The target is a bacterial Xcc1710-like domain-containing protein.

Target sequence: MDVTPLVRSDAQVIQSYAGGGFKISSTQYDGPHYVSIETVTPWTAAKGKTVKDLTLEDFQPLIEVRADIDVVLLGTGEKIGLLSSAMRNALKQAGLTVEVMDTGAACRTYNVLIADGRRVVAALLPTA

Starting minibinder sequence: MKIKELKKEFEKIIKANSAKEFKKLFKKFLKILIEEIFKYFKSKEFKYYLSFLDYVLEKGGEKFYNFLFQ

Predicted starting complex, target first:
């Protein structure tokens, strides 16, 4: 099923999420990454971290451009992990709408939402 | 529209007998679903609607694959 038929030809589309990385618009990326329709950016601060290790500072690049983001999809790896209530509140107070899901779900959801014209960032921890 | 009612609508679409009809109905349903999901934006229900969207994406992909490789 082609669920992304109206995406811009220059859009960043997530094709796979295996091997400790991501294939995005035919380029292989290793480790955690931020993905938006226009850019793929290494999420260096999240290297080696699980969701419980993330801090508000790890999201600072997104906070700086929060006016351009409808929703951040946080992919927590192979299995869904939890953000503490303190962290969820801190992200909300910083102006980000963050939704937590496993990385596979984040990738699939991201592709469909950008195709629908939503301003979405996938903040992705790798699965393996 | 509640997830239960959206699921009933999706169940009708998943029963389509041809790839062409399924693709048409599924694409329309996805657009309606995404619009409905964002009515719950920033509410605590939003995450459950996103979870339902991923369920729909996985099952829709399975259905389409089955048309190609029966």
């Amino acid at each position: 099923m082609d669920v992304t038929p109206l995406v811009r030809s220059d859009a960043q589309v997530i094709q796979s999420y295996a091997g400790g990385g991501f294939k995005i618009s035919s380029t292989q990326y290793d480790g955690p990454h931020y993905v938006s329709i226009e850019t793929v950016t290494p999420w260096t601060a999240a290297k080696g971290k699980t969701v419980k290790d993330l801090t508000l500072e790890d999201f600072q690049p997104l906070i700086e451009v929060r006016a351009d983001i409808d929703v951040v999809l946080l992919g927590t790896g192979e299995k869904i992990g939890l953000l503490s209530s303190a962290m969820r509140n801190a992200l909300k107070q910083a102006g980000l709408t963050v939704e937590v899901m496993d990385t596979g779900a984040a990738c699939r959801t991201y592709n469909v939402l950008i195709a629908d014209g939503r301003r979405v960032v996938a903040a992705l921890l790798p699965t393996a | 529209m509640k997830i239960k009612e959206l699921k009933k609508e999706f169940e009708k679409i998943i029963k389509a007998n041809s790839a062409k009809e399924f693709k048409k109905l599924f694409k329309k349903f996805l657009k309606i679903l995404i619009e409905e999901i964002f009515k719950y934006f920033k509410s605590k229900e939003f995450k459950y609607y996103l979870s339902f969207l991923d369920y729909v994406l996985e099952k829709g992909g399975e259905k389409f694959y089955n048309f190609l490789f029966q």

All structures and outcomes below are computed, and although they are plausible, none has been confirmed by measurement.

The first step makes the replacement L57M in the binder's third helix, and predicted affinity falls. Methionine lies against the target's R108 and V112, as leucine does, but the binder settles into a shifted position. Its F46 gains target V71 and its L53 gains target V112 and L113, while its F26 and F64 both leave target M1. The longer, more flexible side chain may seat the helix less well than branched leucine. The starting design remains the current lead.

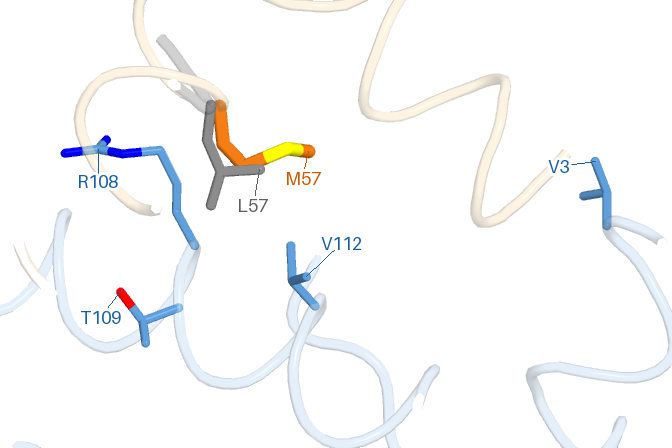
L57M beside target V3, R108, T109 and V112, with the old side chain in gray, the new one in orange and target residues in blue. Dashes in these pictures mark polar contacts in a single prediction; a bond that most other predictions lack is treated as absent in the text.

With I34V+D54E, in the second and third helices respectively, predicted affinity falls sharply. The smaller valine keeps contact with target L113 and D116 but no longer reaches V112. Glutamate preserves the aspartate's contact with target A105 and its salt bridge to R108, although binder E58 loses R108 and binder F46 picks up target V71. Either the shortened hydrophobic side chain or the lengthened acid could be responsible, and this step cannot separate them. Neither is kept.

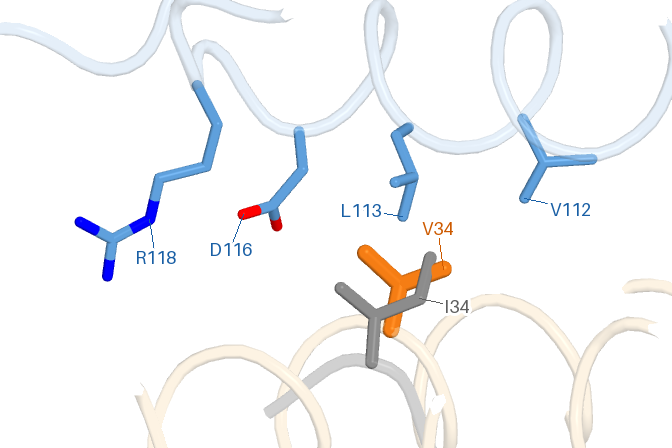
I34V with target V112, L113, D116 and R118.

The next step tries L57Y, and predicted affinity falls by a wide margin. Tyrosine retains the leucine's contacts with target R108 and V112 and adds a hydrogen bond to the R108 backbone, but the binder moves. Its F46 and L50 leave target E99 and its F26 leaves target M1, while its F41 gains target V71 and E99 and its K27 gains target L6. As with methionine, a side chain of different shape seems to be accommodated at the expense of the wider interface, so leucine stays.

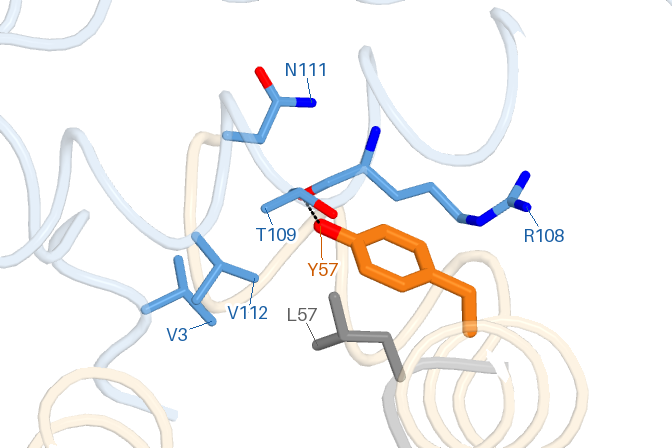
L57Y among target V3, R108, T109, N111 and V112.

Combining F38W+D54Y makes predicted affinity fall steeply. In the current lead, F38 on the second helix rests against target L113 and R118, and D54 pairs with target R108. The variant cannot be placed reliably on the target, so its contacts are unknown. Tryptophan may be too bulky, and tyrosine cannot supply the negative charge for a salt bridge, but their shares in the loss are unresolved. The pair is discarded.

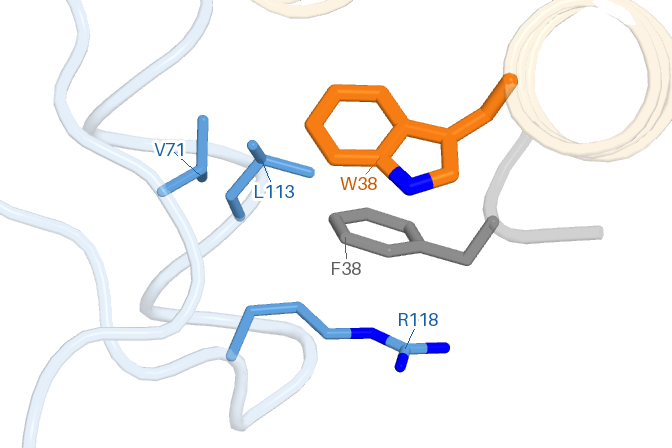
F38W, overlaid on the earlier design's pose, with target V71, L113 and R118.

For F38Q+L50D, the fall in predicted affinity is also large. No dependable binding arrangement emerges, leaving only the old contacts to reason from. Glutamine removes the aromatic surface that meets target L113 and R118, and aspartate puts a negative charge on the third helix where leucine lies against target E99. Lost hydrophobic contact and repulsion between acids are both plausible causes, and the current lead stands.

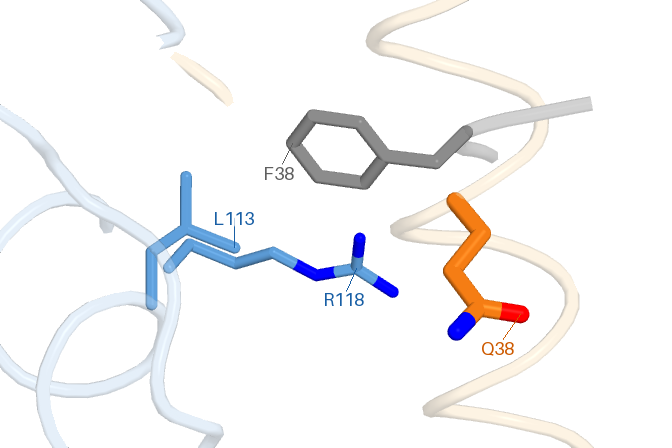
F38Q near target L113 and R118, with the variant superimposed on the earlier design's pose.

When F46R is introduced in the third helix, predicted affinity falls heavily. The original phenylalanine lies against target E99, so arginine might seem a natural partner for that acid, yet the variant's position on the target becomes uncertain. A glutamate has nonpolar carbons as well as a charged tip, and this site probably benefits more from a flat hydrophobic ring than from an opposite charge. F46 is retained.

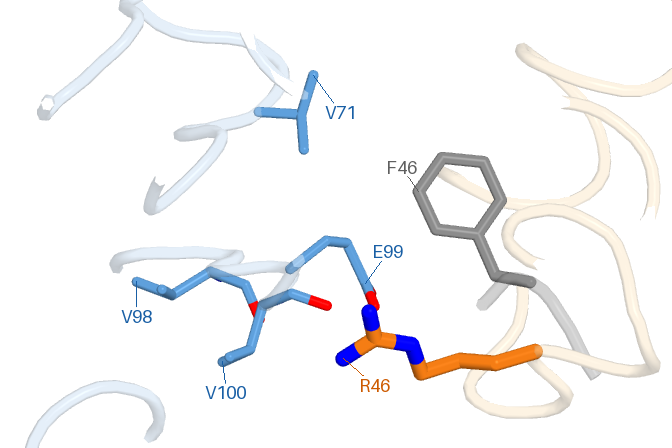
F46R, placed in the earlier design's pose, with target V71, V98, E99 and V100.

The replacement E58K reverses a charge on the third helix, and predicted affinity rises. Glutamate forms a salt bridge with target R108, whereas lysine stays against that residue and brings a positive charge close to it. Binder F64 also loses target M1. These contacts do not explain the gain, although they suggest that this particular salt bridge is dispensable. The E58K variant becomes the current lead.

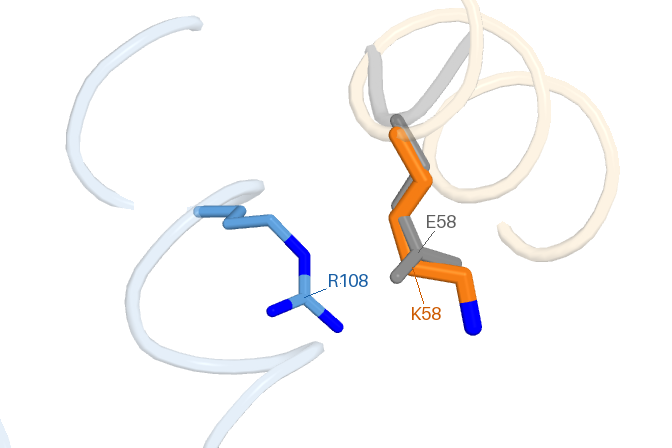
E58K next to target R108.

On this background, E35Y in the second helix causes predicted affinity to fall. Glutamate only grazes target R118, and tyrosine makes no lasting contact with the target. The acid may offer a loose electrostatic attraction to the arginine or help stabilize its own lysine-rich helix, though so marginal a contact leaves the cause open. The replacement is dropped.

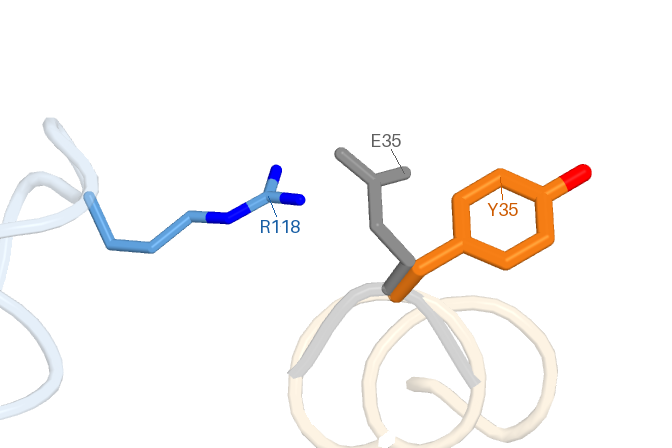
E35Y and target R118.

Next comes D54A, under which predicted affinity falls sharply. Aspartate sits against target A105 and forms a salt bridge with R108, whereas alanine merely brushes A105 and T109. The loss spreads, as binder K58 parts from target R108 and binder I34 from target L113. Because the replacement is made alone, it points to D54 as an anchor, probably through a well-placed carboxylate. The current lead keeps its aspartate.

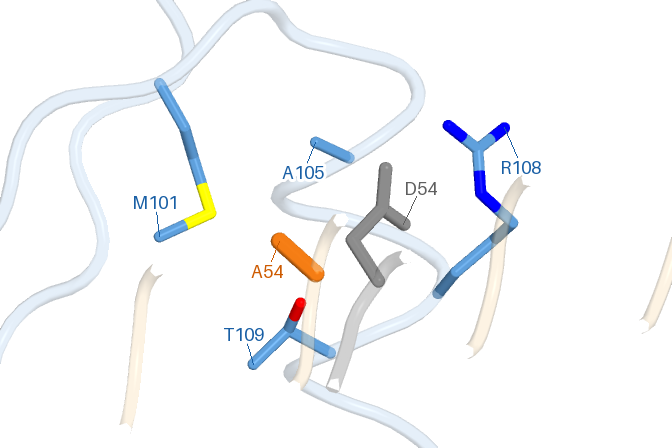
D54A facing target M101, A105, R108 and T109.

With F67L, near the binder's C-terminus, predicted affinity rises. Neither phenylalanine nor leucine is in sustained contact with the target, but binder L53, on the same helix, now meets target V112. The effect is presumably indirect, with the smaller side chain perhaps letting the third helix settle differently against the target. F67L is carried forward, making E58K+F67L the current lead.

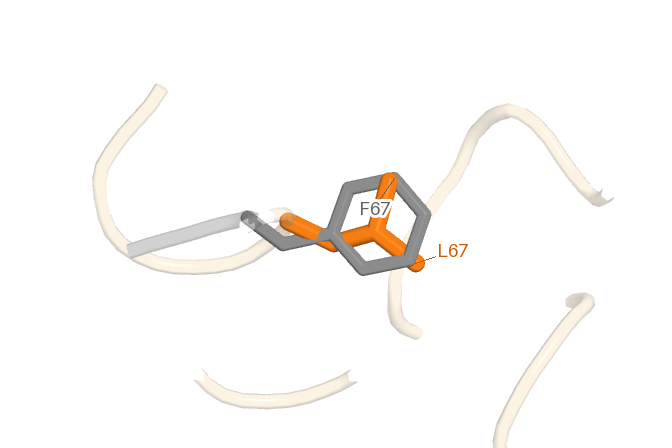
F67L, with no target residue near enough to be drawn.

The neighbouring replacement L68V leaves predicted affinity about the same. Neither side chain engages the target consistently, and exchanging one aliphatic residue for a smaller one at this point in the third helix appears to matter little. It is not adopted.

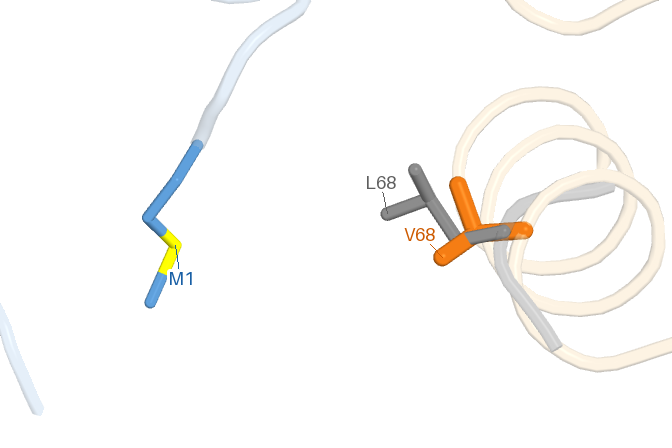
L68V shown with target M1.

After L30I in the second helix, predicted affinity is essentially unchanged. Leucine touches target P5, whereas isoleucine holds no stable target contact, and binder L53 loses target V112. Neither lost contact seems decisive, which also cautions against crediting the earlier F67L gain to the L53 contact alone. The current lead retains L30.

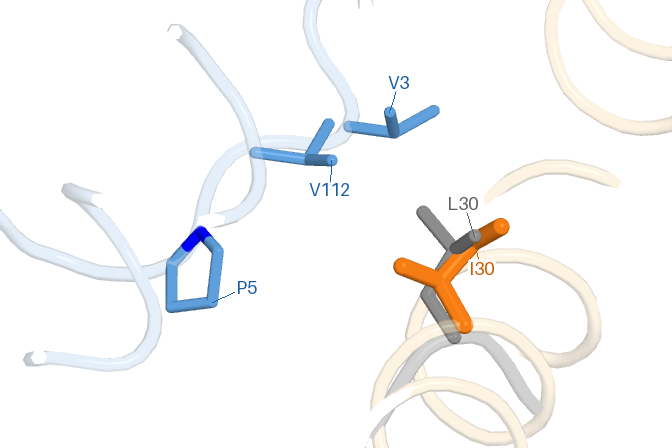
L30I in relation to target V3, P5 and V112.

The following step combines K27Q+K47S, and predicted affinity rises. On the second helix, K27 has no persistent target contact, but glutamine lies along target V3, T4 and P5 and hydrogen bonds to the backbone of V3 and T4. Its amide can both donate and accept hydrogen bonds, which suits the exposed backbone of a loop. On the third helix, K47 only skims target E99, while the short serine forms a hydrogen bond with it. Either new interaction, or both, may account for the gain. Both replacements join E58K+F67L in the current lead.

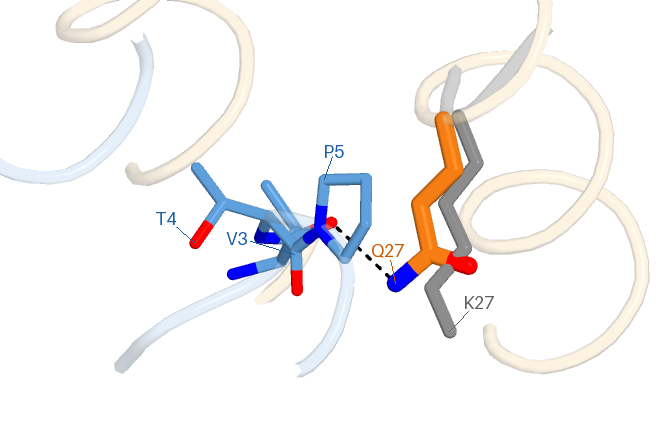
K27Q alongside target V3, T4 and P5.

Adding K23L, also in the second helix, produces no appreciable change in predicted affinity. Leucine turns the lysine's glancing contact with target V3 into a fuller one. Extra hydrophobic contact so near the end of the target chain apparently contributes little, and the replacement is set aside.

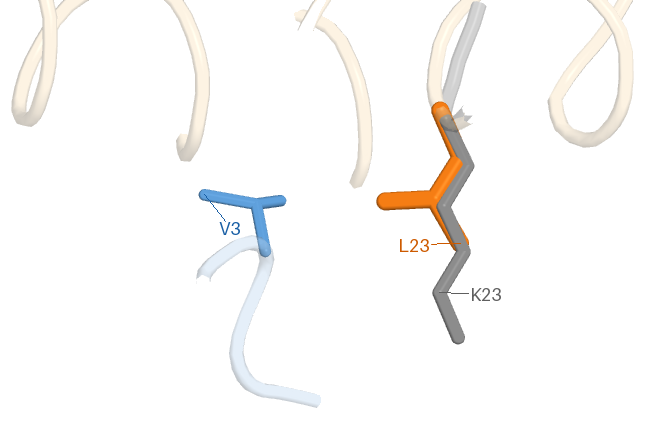
K23L beside target V3.

With I34A, predicted affinity falls far below that of the current lead. Isoleucine spans V112, L113 and D116 on a target helix, while alanine scarcely reaches V112. Binder L53 gains target T109, and binder Q27 no longer lies closely against target T4. The result suggests that position 34 needs enough hydrophobic bulk to cover this patch, which is consistent with the earlier loss in the pair containing I34V. Isoleucine stays.

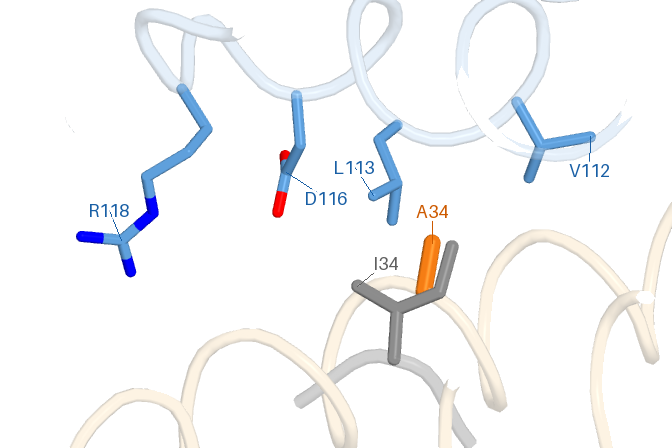
I34A opposite target V112, L113, D116 and R118.

The pair L30I+Y65E leaves predicted affinity roughly level. In the current lead, L30 contacts target T4; isoleucine instead makes a faint contact with target V112, and binder Q27 loses its close fit against T4. Position 65 on the third helix has no regular target partner as either tyrosine or glutamate. Both replacements may be neutral, or their effects may cancel, and the pair is not carried forward.

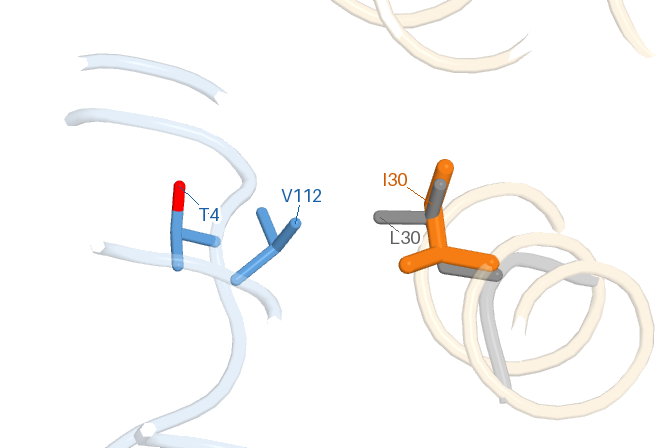
L30I with target T4 and V112.

When Y65E is made alone, predicted affinity again holds steady. Neither residue maintains contact with the target, which probably explains why an aromatic ring can give way to an acid. This also argues against cancellation in the preceding pair, since L30I alone is likewise neutral on an earlier background. The current lead is unchanged.

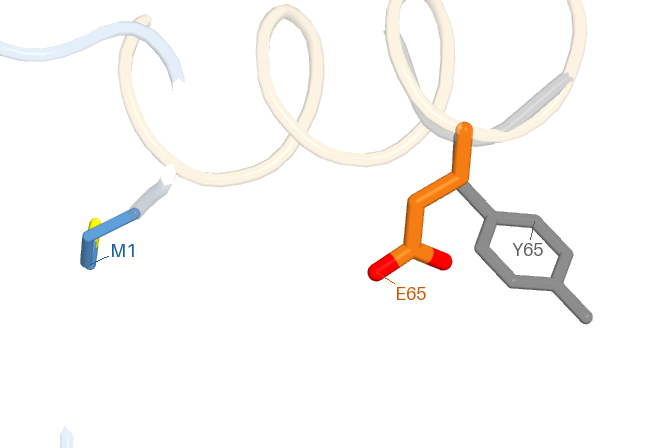
Y65E shown with target M1.

Made on its own, D54E brings a large fall in predicted affinity. Glutamate keeps target A105 and reaches M101, but the salt bridge to R108 disappears, and binder K58 also draws away from that arginine. The charge is conserved, so the extra methylene group is the likely problem. In the earlier I34V+D54E variant, glutamate keeps the bridge and the design still fares badly, although valine confounds that comparison. Aspartate appears to fit this site better and is retained.

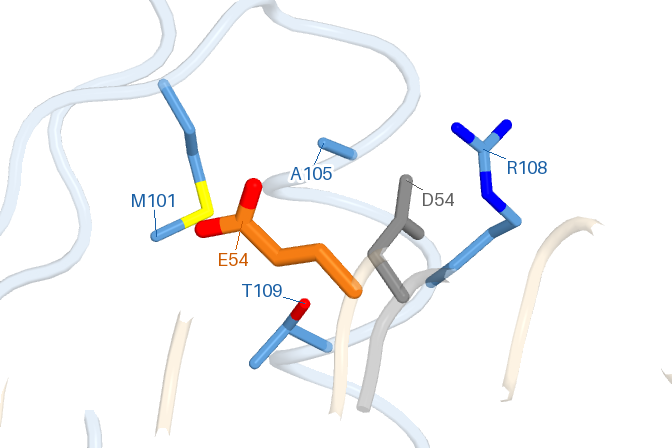
D54E among target M101, A105, R108 and T109.

The replacement F69Y makes little difference to predicted affinity. It adds a hydroxyl group at the end of the third helix, where neither ring has an enduring contact with the target, so the new group presumably finds nothing there to bond with. It is not kept.

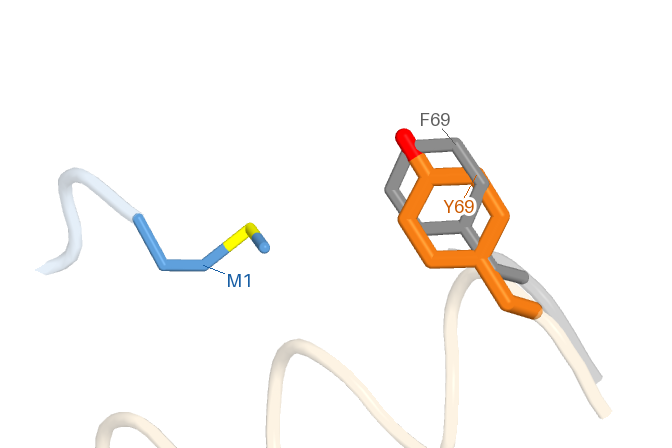
F69Y and target M1.

The best design overall carries K27Q+K47S+E58K+F67L. Its predicted affinity is far above that of the starting design, and its interface is modelled with confidence.

Final sequence: MKIKELKKEFEKIIKANSAKEFKKLFQKFLKILIEEIFKYFKSKEFSYYLSFLDYVLKKGGEKFYNLLFQ

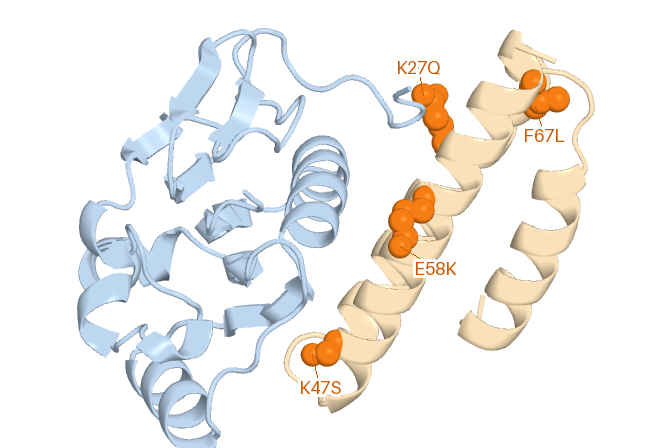
The whole final complex, with the target in pale blue, the binder in pale orange and the side chains that differ from the start as orange spheres.

Taken together, the predictions favor a binder that fits closely against the target's helical surface from A105 to D116. Binder position 54 is best served by aspartate, whose short acidic side chain meets target A105 and R108; both alanine and glutamate are costly. Position 34 calls for a substantial hydrophobic side chain, with isoleucine covering target V112, L113 and D116. At position 57, leucine against target R108 and V112 is preferred to methionine or tyrosine. Binder F38 extends this surface to target L113 and R118, although its alternatives are tested only in pairs.

Around the target strand bearing E99, the predictions favor phenylalanine at binder position 46 and, on evidence from paired replacements, leucine at 50 and a small hydrogen bond donor, serine, at 47. Binder F41, never varied, rests against target D70 and T97. The target's N-terminal loop is met by binder F26, L30 and F64 and by the backbone hydrogen bonds of Q27, whose benefit is seen only together with S47. Lysine at binder position 58 and leucine at 67 are also favored, for reasons the contacts do not settle, while the replacements tried at 23, 30, 65, 68 and 69 matter little.

On the binder, the predictions argue against shrinking I34, lengthening or neutralizing D54, reshaping L57 and exchanging E35 for tyrosine. They also discourage choosing side chains by charge pairing alone, since predicted affinity falls sharply with arginine at the position facing target E99 and rises with lysine beside target R108.